Side-chain changes in a minibinder against a bacterial DUF4411 protein

The target was a bacterial DUF4411 domain-containing protein, with the sequence: MSDAPRRPLYAVDTNVFMDWQFRYYPTDIFSSLIERVDALVAEQRFCSPALVDEELRKVGTPELIAWSDAHTSIWVPNAEVLAAALTIQSRFPGLLDPKSEFDEADAYVIALAQLRDGIVVTQETSASEKRKPARPMYIPDVCRELGVHCITLQGLMRREGWKL

The starting design was a 65-residue minibinder: VELSPEEEAELRRRIRRLVERDFRDFDPDDPRFERLLELLERGEPGSPRLREMARIFREVFREAQ

Structure prediction before any mutation:
């Protein structure tokens, strides 16, 4: 049994993959970002529920989908997180938006972080930070209630010490 | 507390879809399925909805055999 400190696992929301893709266009400057993400994936510290992959395939570019196909170890089977995700949805029904396909995975991402003592990574802001929130709760709000760490992609870069 | 017949039917439809999406390849004796049910039953203390979901999951999974 190892007593060494564990580096945190990141449970990554759909909008992080989408934002990462748009920032990816200047390849000379951002080639090290791909390598740094690949290293986290290889360490099994950059993970998402398979439901996130399903959402990405509905709206993502062919390049992102091809990247997803090349990094299958990211995707955690939905069944592994389902009970925790349903519990979160039952406790926080305001998180649900049945009309938004991108919000369907929210509870699964939080559940993954909760089960594996990880950090949620999302670009979403809390309800109080929005001008006209469509729902009473968003991922950061639920994370705060559960005591789950919640950061942005920039926050992940800062924690890992990535300098571009 | 108690589900109406309409509420139970809707919950059963949702659970059937989850079983089809997430448990399609599970063996009916797979211990991971029993673990799911145990976690749902322990989820929110005093949540009869989660207990009803666990019961319905078991029924639906048996039907899919």
């Amino acid at each position: 049994m190892s007593d060494a400190p564990r580096r945190p696992l990141y449970a990554v929301d759909t909008n992080v993959f989408m934002d990462w893709q748009f920032r990816y266009y200047p390849t000379d400057i951002f080639s090290s970002l791909i390598e740094r993400v690949d290293a986290l994936v290889a360490e099994q510290r950059f993970c998402s529920p398979a439901l996130v992959d399903e959402e990405l395939r509905k709206v993502g570019t062919p390049e992102l989908i091809a990247w997803s196909d090349a990094h299958t170890s990211i995707w955690v089977p939905n069944a592994e997180v389902l009970a925790a995700a349903l519990t979160i949805q039952s406790r926080f029904p305001g998180l649900l938006d049945p009309k938004s396909e991108f919000d369907e995975a929210d509870a699964y991402v939080i559940a993954l972080a909760q089960l594996r003592d990880g950090i949620v990574v999302t670009q979403e802001t809390s309800a109080s930070e929005k001008r006209k929130p469509a729902r009473p709760m968003y991922i950061p709000d639920v994370c705060r209630e559960l005591g789950v760490h919640c950061i942005t992609l920039q926050g992940l870069m800062r924690r890992e010490g990535w300098k571009l | 507390v108690e589900l109406s017949p309409e509420e139970e039917a809707e919950l059963r439809r949702r659970i059937r879809r989850l079983v089809e999406r997430d448990f399609r390849d599970f063996d009916p004796d797979d211990p991971r399925f029993e673990r799911l049910l145990e976690l749902l039953e322990r989820g929110e203390p005093g949540s009869p909805r989660l207990r009803e979901m666990a019961r319905i999951f078991r029924e639906v999974f048996r039907e899919a055999q």

Every structure and binding outcome described here came from computation, and none from measurement.

The first mutant combined Leu18 to Ile with Ser47 to Asn, and was predicted to be strongly affinity-enhancing. In the binder's first helix, Leu18 had rested against the target's Leu86, whereas the branched isoleucine met the neighbouring Leu82. The loop residue Ser47 had only grazed the target's Ser90, but the longer asparagine formed a hydrogen bond with it. The binder's Arg21 also gained a salt bridge to the target's Asp103. The new polar contacts offered a plausible explanation, although the two changes could not be credited separately. This mutant became the running best.

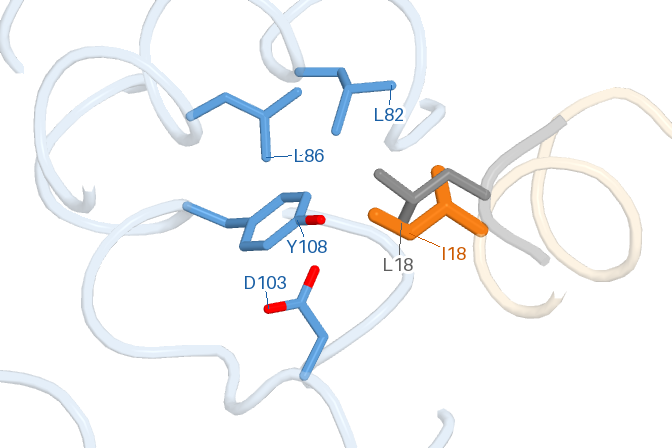
Leu18 to Ile near the target's Leu82, Leu86, Asp103 and Tyr108, with the old side chain in gray, the new one in orange and target residues in blue. Dashes in these pictures mark polar contacts in a single prediction; only those that persist from model to model count as bonds in the text.

When Arg17 to Trp and Leu36 to Lys were engineered into the running best, the modelled result was a much looser partner, with no reliable placement on the target. Arg17, in the first helix, had donated a hydrogen bond to the target's backbone at Glu101. Leu36, in the second, had covered the target's Leu82 and Ala83. Lysine would bring a charge onto that nonpolar patch, and tryptophan lacks the flexible reach of arginine, so either could have been responsible. Both changes were dropped.

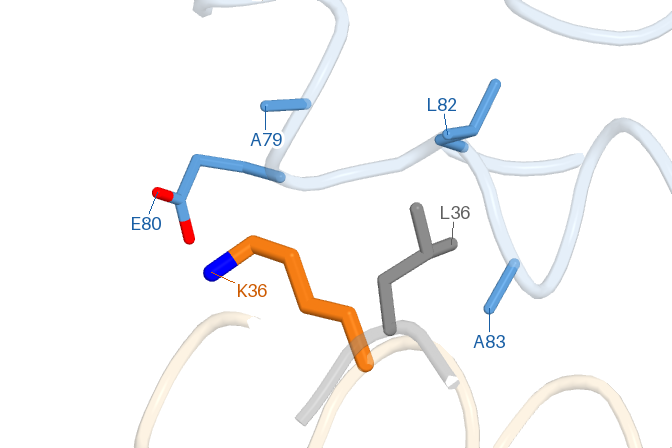
Leu36 to Lys, with the target's Ala79, Glu80, Leu82 and Ala83.

Introducing Leu39 to Ala and Phe57 to Val lowered predicted binding. Leu39, in the second helix, had lain against the target's Ala83, and Phe57, in the third, against its Leu82 and Leu86. The smaller replacements only brushed Ala83 and Leu86, respectively, and the binder shifted. Its Ile15, Arg17 and Ile18 found new contacts, but Arg14 and Arg21 lost their salt bridges to the target's Asp103, and Arg21 its hydrogen bond to the target's Tyr108. Removing so much nonpolar bulk probably left the binder poorly seated. The running best was kept.

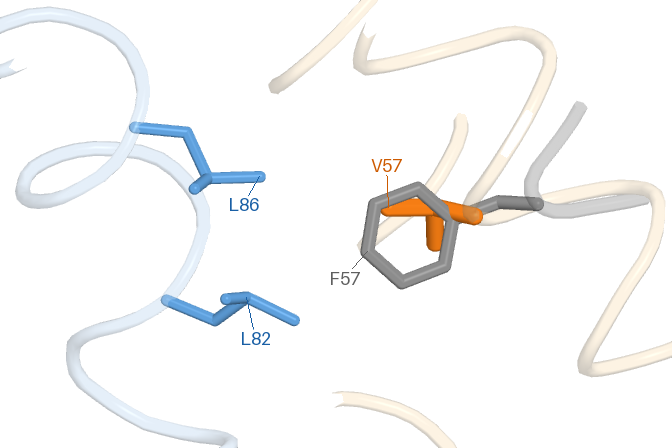
Phe57 to Val, with the target's Leu82 and Leu86.

The next mutant, Glu20 to Ala, was classed as affinity-neutral in the prediction. Neither side chain made a lasting contact with the target from this position in the first helix. The salt bridge between the binder's Arg14 and the target's Asp103 disappeared without evident cost, suggesting that it contributed little. The change was not carried forward.

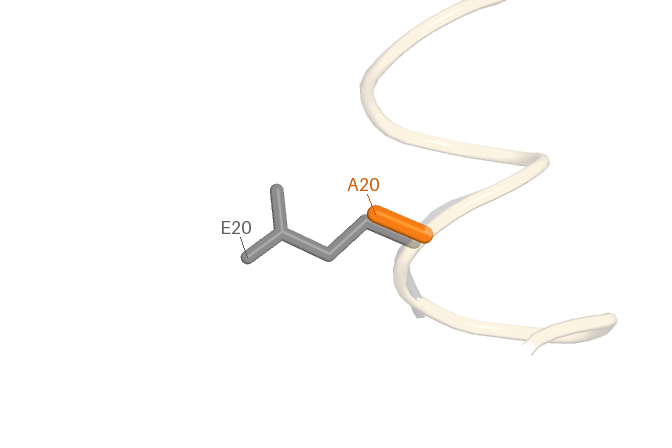
Glu20 to Ala, with no target residue near enough to be drawn.

With Arg49 to Glu engineered into its third helix, the binder was predicted to be a tighter partner. Arginine had made only glancing contact with the target's Ser90, while glutamate formed a hydrogen bond to it. A carboxylate is a good acceptor for a serine hydroxyl, and the charge reversal may also have suited a site next to the target's Arg91. Ser90 now had partners in the binder's Asn47 and Glu49, and this mutant became the running best.

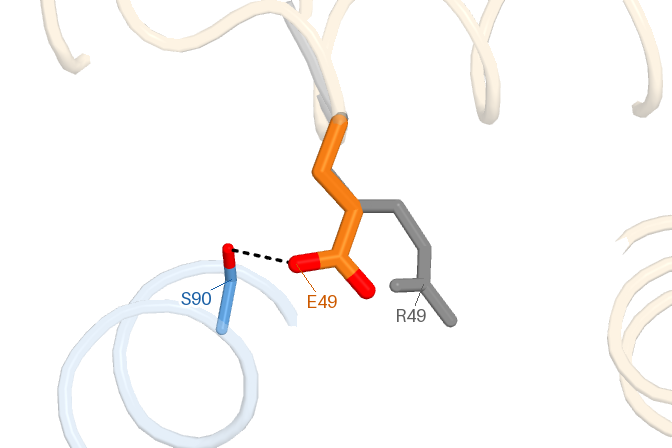
Arg49 to Glu, with the target's Ser90.

Introducing Asn47 to Met sharply lowered predicted binding. The asparagine amide had been hydrogen-bonded to the target's Ser90, and with methionine the binder could not be placed with any confidence. A longer, largely nonpolar side chain is a poor substitute in such a bond, which may explain the loss. Asn47 was retained.

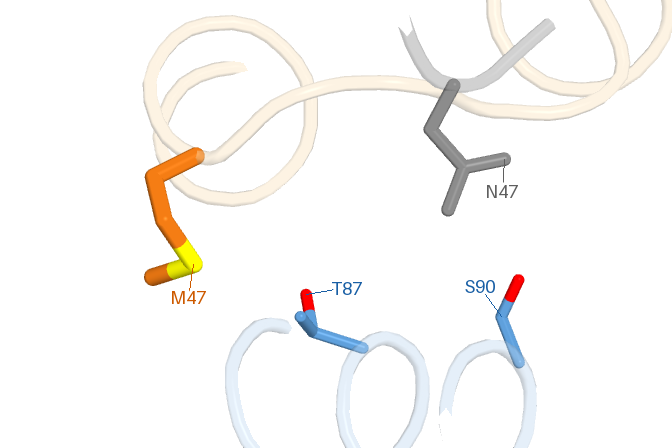
Asn47 to Met, with the mutant laid onto the earlier design's pose beside the target's Thr87 and Ser90.

A mutant carrying Leu36 to Phe and Glu44 to Asp was predicted to be affinity-enhancing. Phenylalanine kept leucine's contacts with the target's Leu82 and Ala83 and extended them to Leu86. In a binder loop, Glu44 had skimmed the target's Thr87 and Arg91, whereas the shorter aspartate settled against Arg91, though without a salt bridge. The binder's Arg21, Leu39 and Met53 gave up close contact with the target's Glu54, Ala83 and Leu86, respectively. Broader coverage by the ring, a closer fit of the loop, or both apparently outweighed these losses. The pair was adopted into the running best.

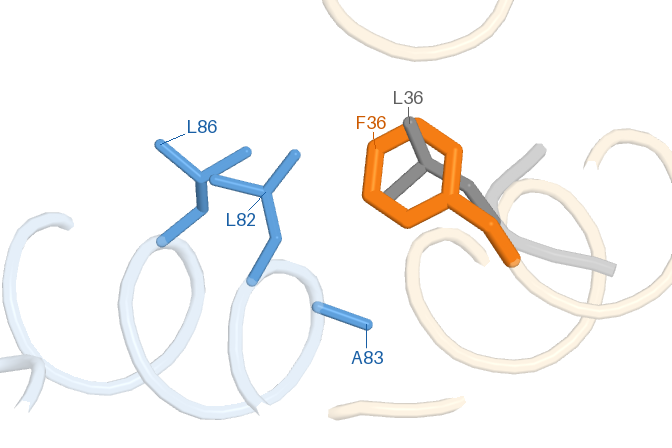
Leu36 to Phe, with the target's Leu82, Ala83 and Leu86.

Engineering Leu39 to Pro and Gly43 to Ala into the second helix gave a looser partner in the model. Proline sat closer against the target's Ala83 than leucine now did, while alanine lost glycine's faint contact with the target's Thr87. The binder's Leu50 and Met53 gained contacts with the target's Ser90 and Leu86, but its Asp44 left Arg91. The contacts alone did not clearly explain the decline. Proline tends to disrupt helices, and glycine allows backbone turns that alanine resists, so strain was a possible cause. Neither change was kept.

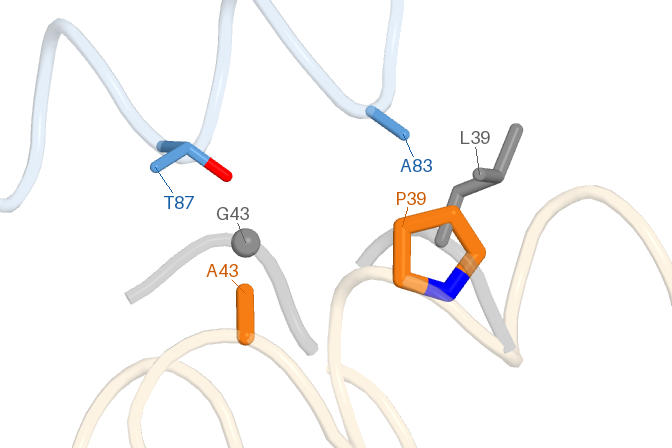
Leu39 to Pro and Gly43 to Ala, with the target's Ala83 and Thr87.

Introducing Asn47 to Asp greatly reduced predicted binding. In place of a complex with Asn47 bonded to the target's Ser90, there was no dependable binding arrangement. Aspartate is almost the same size as asparagine, but it is charged and cannot donate a hydrogen bond. Taken with the methionine result, this suggested that the position needed a compact, neutral, polar group. A second negative charge near the binder's Glu49 may also have been unfavorable. The running best stood.

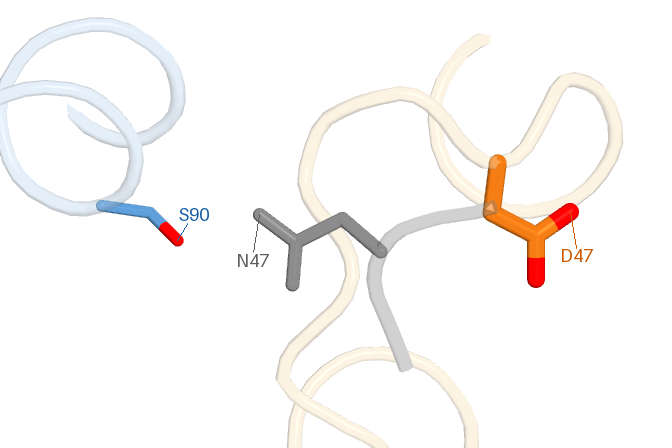
Asn47 to Asp, with the mutant laid onto the earlier design's pose beside the target's Ser90.

The mutant Phe23 to Ile was computed to be affinity-neutral. From a binder loop, the ring had lain against the target's Ala79 and Leu82, which isoleucine touched only lightly. The binder's Phe57 also lost contact with Leu82, while its Asp22 gained it. Arg21 traded its salt bridge with the target's Asp103 for one with Glu104, which the binder's Arg17 joined. These rearrangements may have offset the smaller side chain. Phe23 stayed.

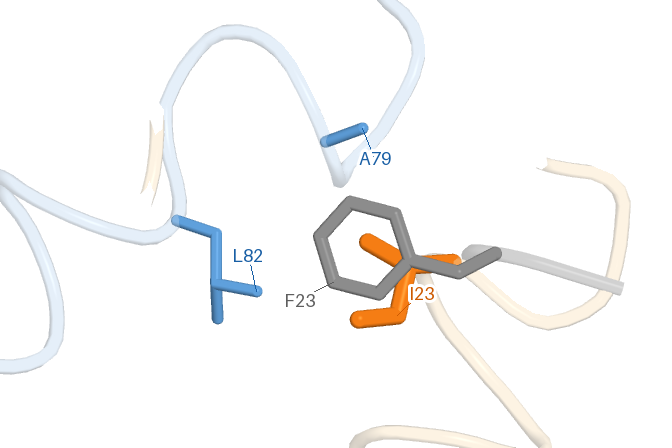
Phe23 to Ile, with the target's Ala79 and Leu82.

Once Arg14 to Leu and Asp22 to Ala were engineered into the first helix, the binder was predicted to be a far looser partner, and no credible complex emerged. Arg14 had been hydrogen-bonded to the target's Gln89, and Asp22 had both leaned on and hydrogen-bonded to the target's Asn78. Neither nonpolar replacement could make such a bond. These polar contacts probably helped to position the helix, though their separate importance was unresolved. Both original residues remained.

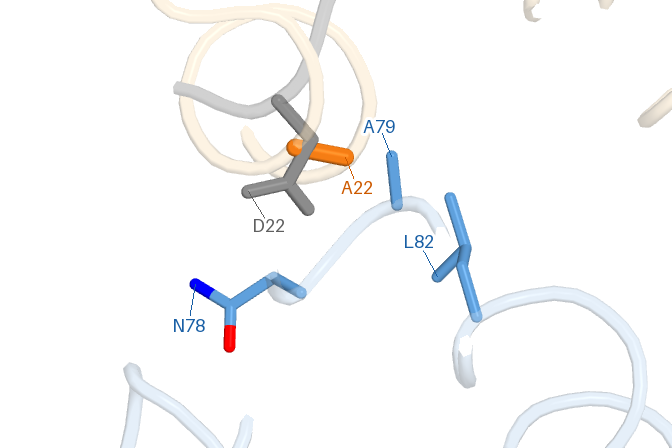
Asp22 to Ala, with the target's Asn78, Ala79 and Leu82.

Introducing Arg21 to Asn and Phe36 to Met weakened predicted binding. Arg21 had touched the target's Leu51, formed a salt bridge with Asp103 and hydrogen-bonded to Tyr108, whereas the short, neutral asparagine held no persistent contact. Methionine kept the target's Leu82 but lost Ala83 and Leu86. The binder's Asp22 also came close to the like-charged Glu54 of the target. Lost arginine contacts, reduced nonpolar coverage and charge repulsion could each have contributed, and the mutant was set aside.

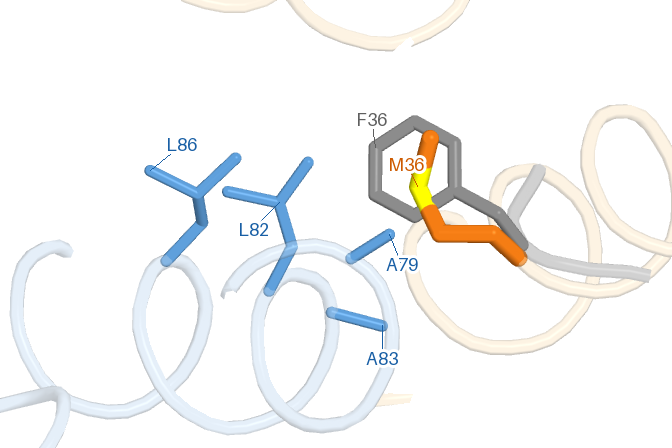
Phe36 to Met, with the target's Ala79, Leu82, Ala83 and Leu86.

The mutant Asp44 to Asn fell in the affinity-neutral class by prediction. Aspartate had rested against the target's Arg91, while asparagine lay against Thr87 and hydrogen-bonded to it. The binder's Arg21 again switched from the target's Asp103 to Glu104, alongside Arg17, and also met the target's Glu54. A negative charge therefore seemed unnecessary at position 44 when another small polar residue took its place. The running best kept Asp44.

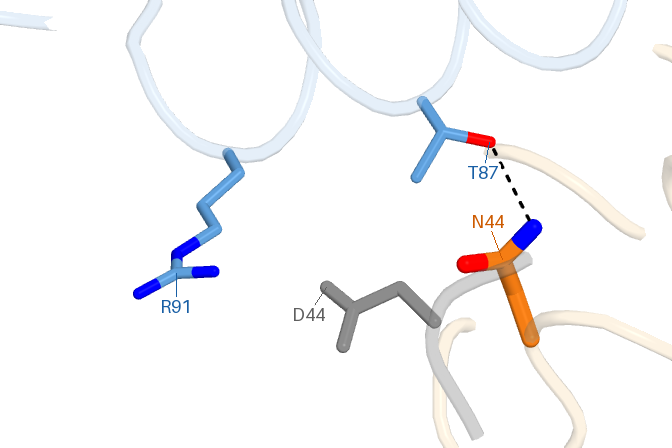
Asp44 to Asn, with the target's Thr87 and Arg91.

With Ile18 to Met engineered in, the binder was expected to be an essentially unchanged partner. Isoleucine had contacted the target's Leu82, and methionine reached Leu86, as the original leucine had. The binder's Asp22 gained contact with Leu82 and a hydrogen bond to the target's Tyr108, and its Arg21 met the target's Glu54. Position 18 appeared able to use either target leucine, hinting that the first mutant owed more to Asn47. Ile18 was retained.

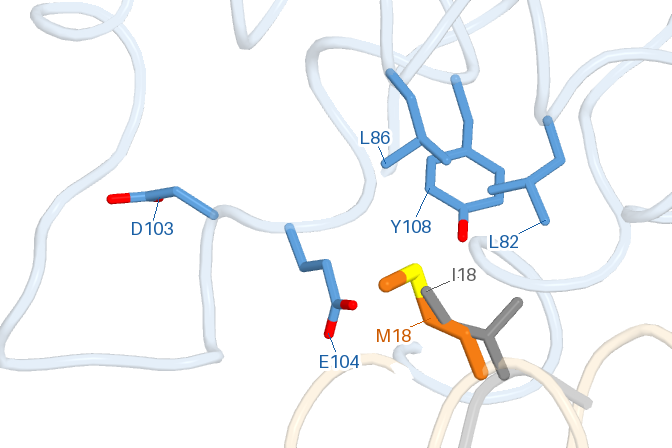
Ile18 to Met, with the target's Leu82, Leu86, Asp103, Glu104 and Tyr108.

Introducing Phe36 to Leu and Asp44 to Ile lowered predicted binding by a large margin. Leucine still met the target's Leu82 and Ala83 but no longer Leu86, while isoleucine lay against the target's Thr87 and Arg91. The binder's Leu40 and Phe57 lost contact with Ala83 and Leu82, respectively, although its Leu39 gained Ala83 and its Leu50 gained Ser90. Arg21 moved from the target's Asp103 to Glu104. Because Leu36 had served in earlier running bests, the size of the drop suggested an added cost from a branched, nonpolar residue at loop position 44. Neither change was adopted.

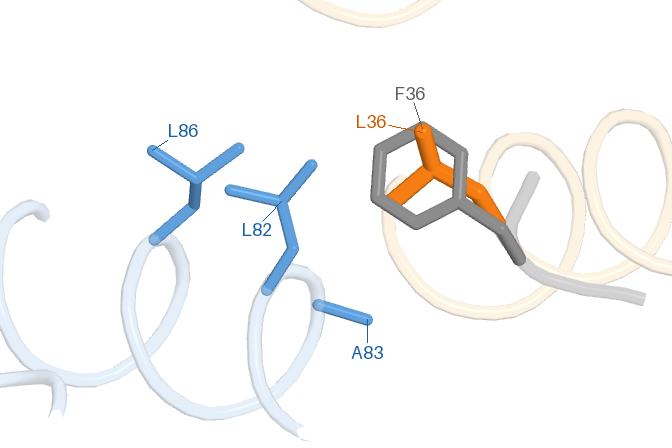
Phe36 to Leu, with the target's Leu82, Ala83 and Leu86.

The mutant Leu50 to Thr was predicted to be strongly affinity-reducing. From the third helix, leucine had rested on the target's Thr87, but the shorter threonine made no stable contact. The binder shifted, and its Phe57 lost contact with the target's Leu82. Leu50 therefore seemed to help seat the whole helix, a role that a small polar residue less suited to helices could not fill. The change was discarded.

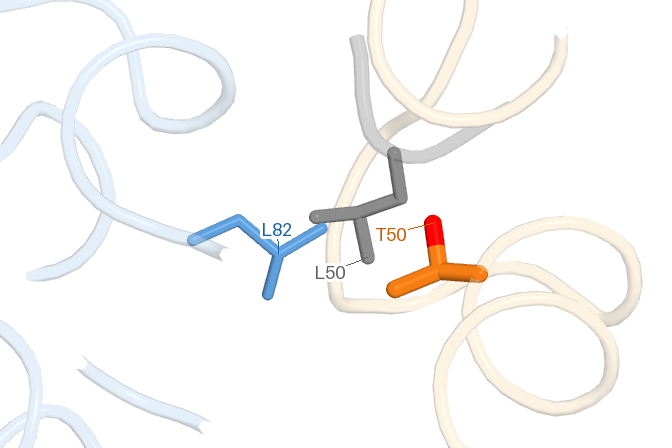
Leu50 to Thr, with the previous binder laid onto the new pose and the target's Leu82 drawn.

The best design overall carried Leu18 to Ile, Leu36 to Phe, Glu44 to Asp, Ser47 to Asn and Arg49 to Glu. It had a confidently modelled interface and was predicted to bind far better than the starting design.

Its sequence was: VELSPEEEAELRRRIRRIVERDFRDFDPDDPRFERFLELLERGDPGNPELREMARIFREVFREAQ

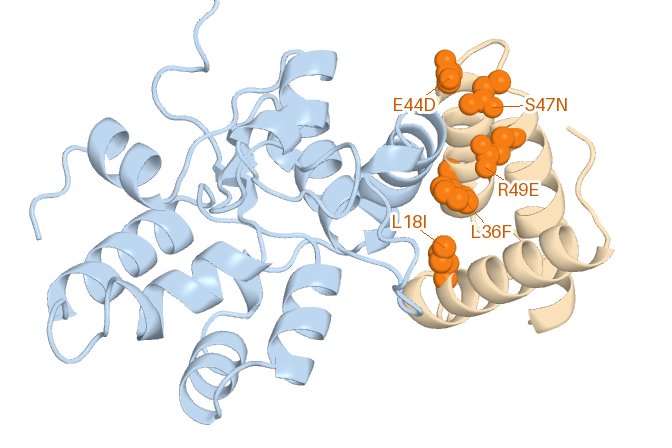
The whole final complex, with the target in pale blue, the binder in pale orange and the side chains that differ from the start as orange spheres.

The predictions favored substantial nonpolar side chains over the target's helical patch of Ala79, Leu82, Ala83 and Leu86. The binder supplied these through Ile18, Phe23, Phe36, Leu40 and Phe57, with Leu50 resting on the target's Thr87. Methionine was tolerated at position 18 and isoleucine at 23. Around this patch, the predictions favored matched polar groups: the neutral amide of Asn47 and the carboxylate of Glu49 for the target's Ser90, and aspartate or asparagine at 44 for its Arg91 or Thr87. The first helix added Arg14 for the target's Gln89, Asp22 for its Asn78, and the long, positive Arg21 for its Tyr108 and Asp103 or Glu104, although these binder residues were changed only in pairs.

The clearest changes to avoid, according to the predictions, were methionine or aspartate at binder position 47 and threonine at 50. Paired changes also cautioned against a charge or a smaller side chain at 36, less bulk at 57, proline in the second helix, isoleucine at 44, and stripping the first helix of its polar contacts with the target.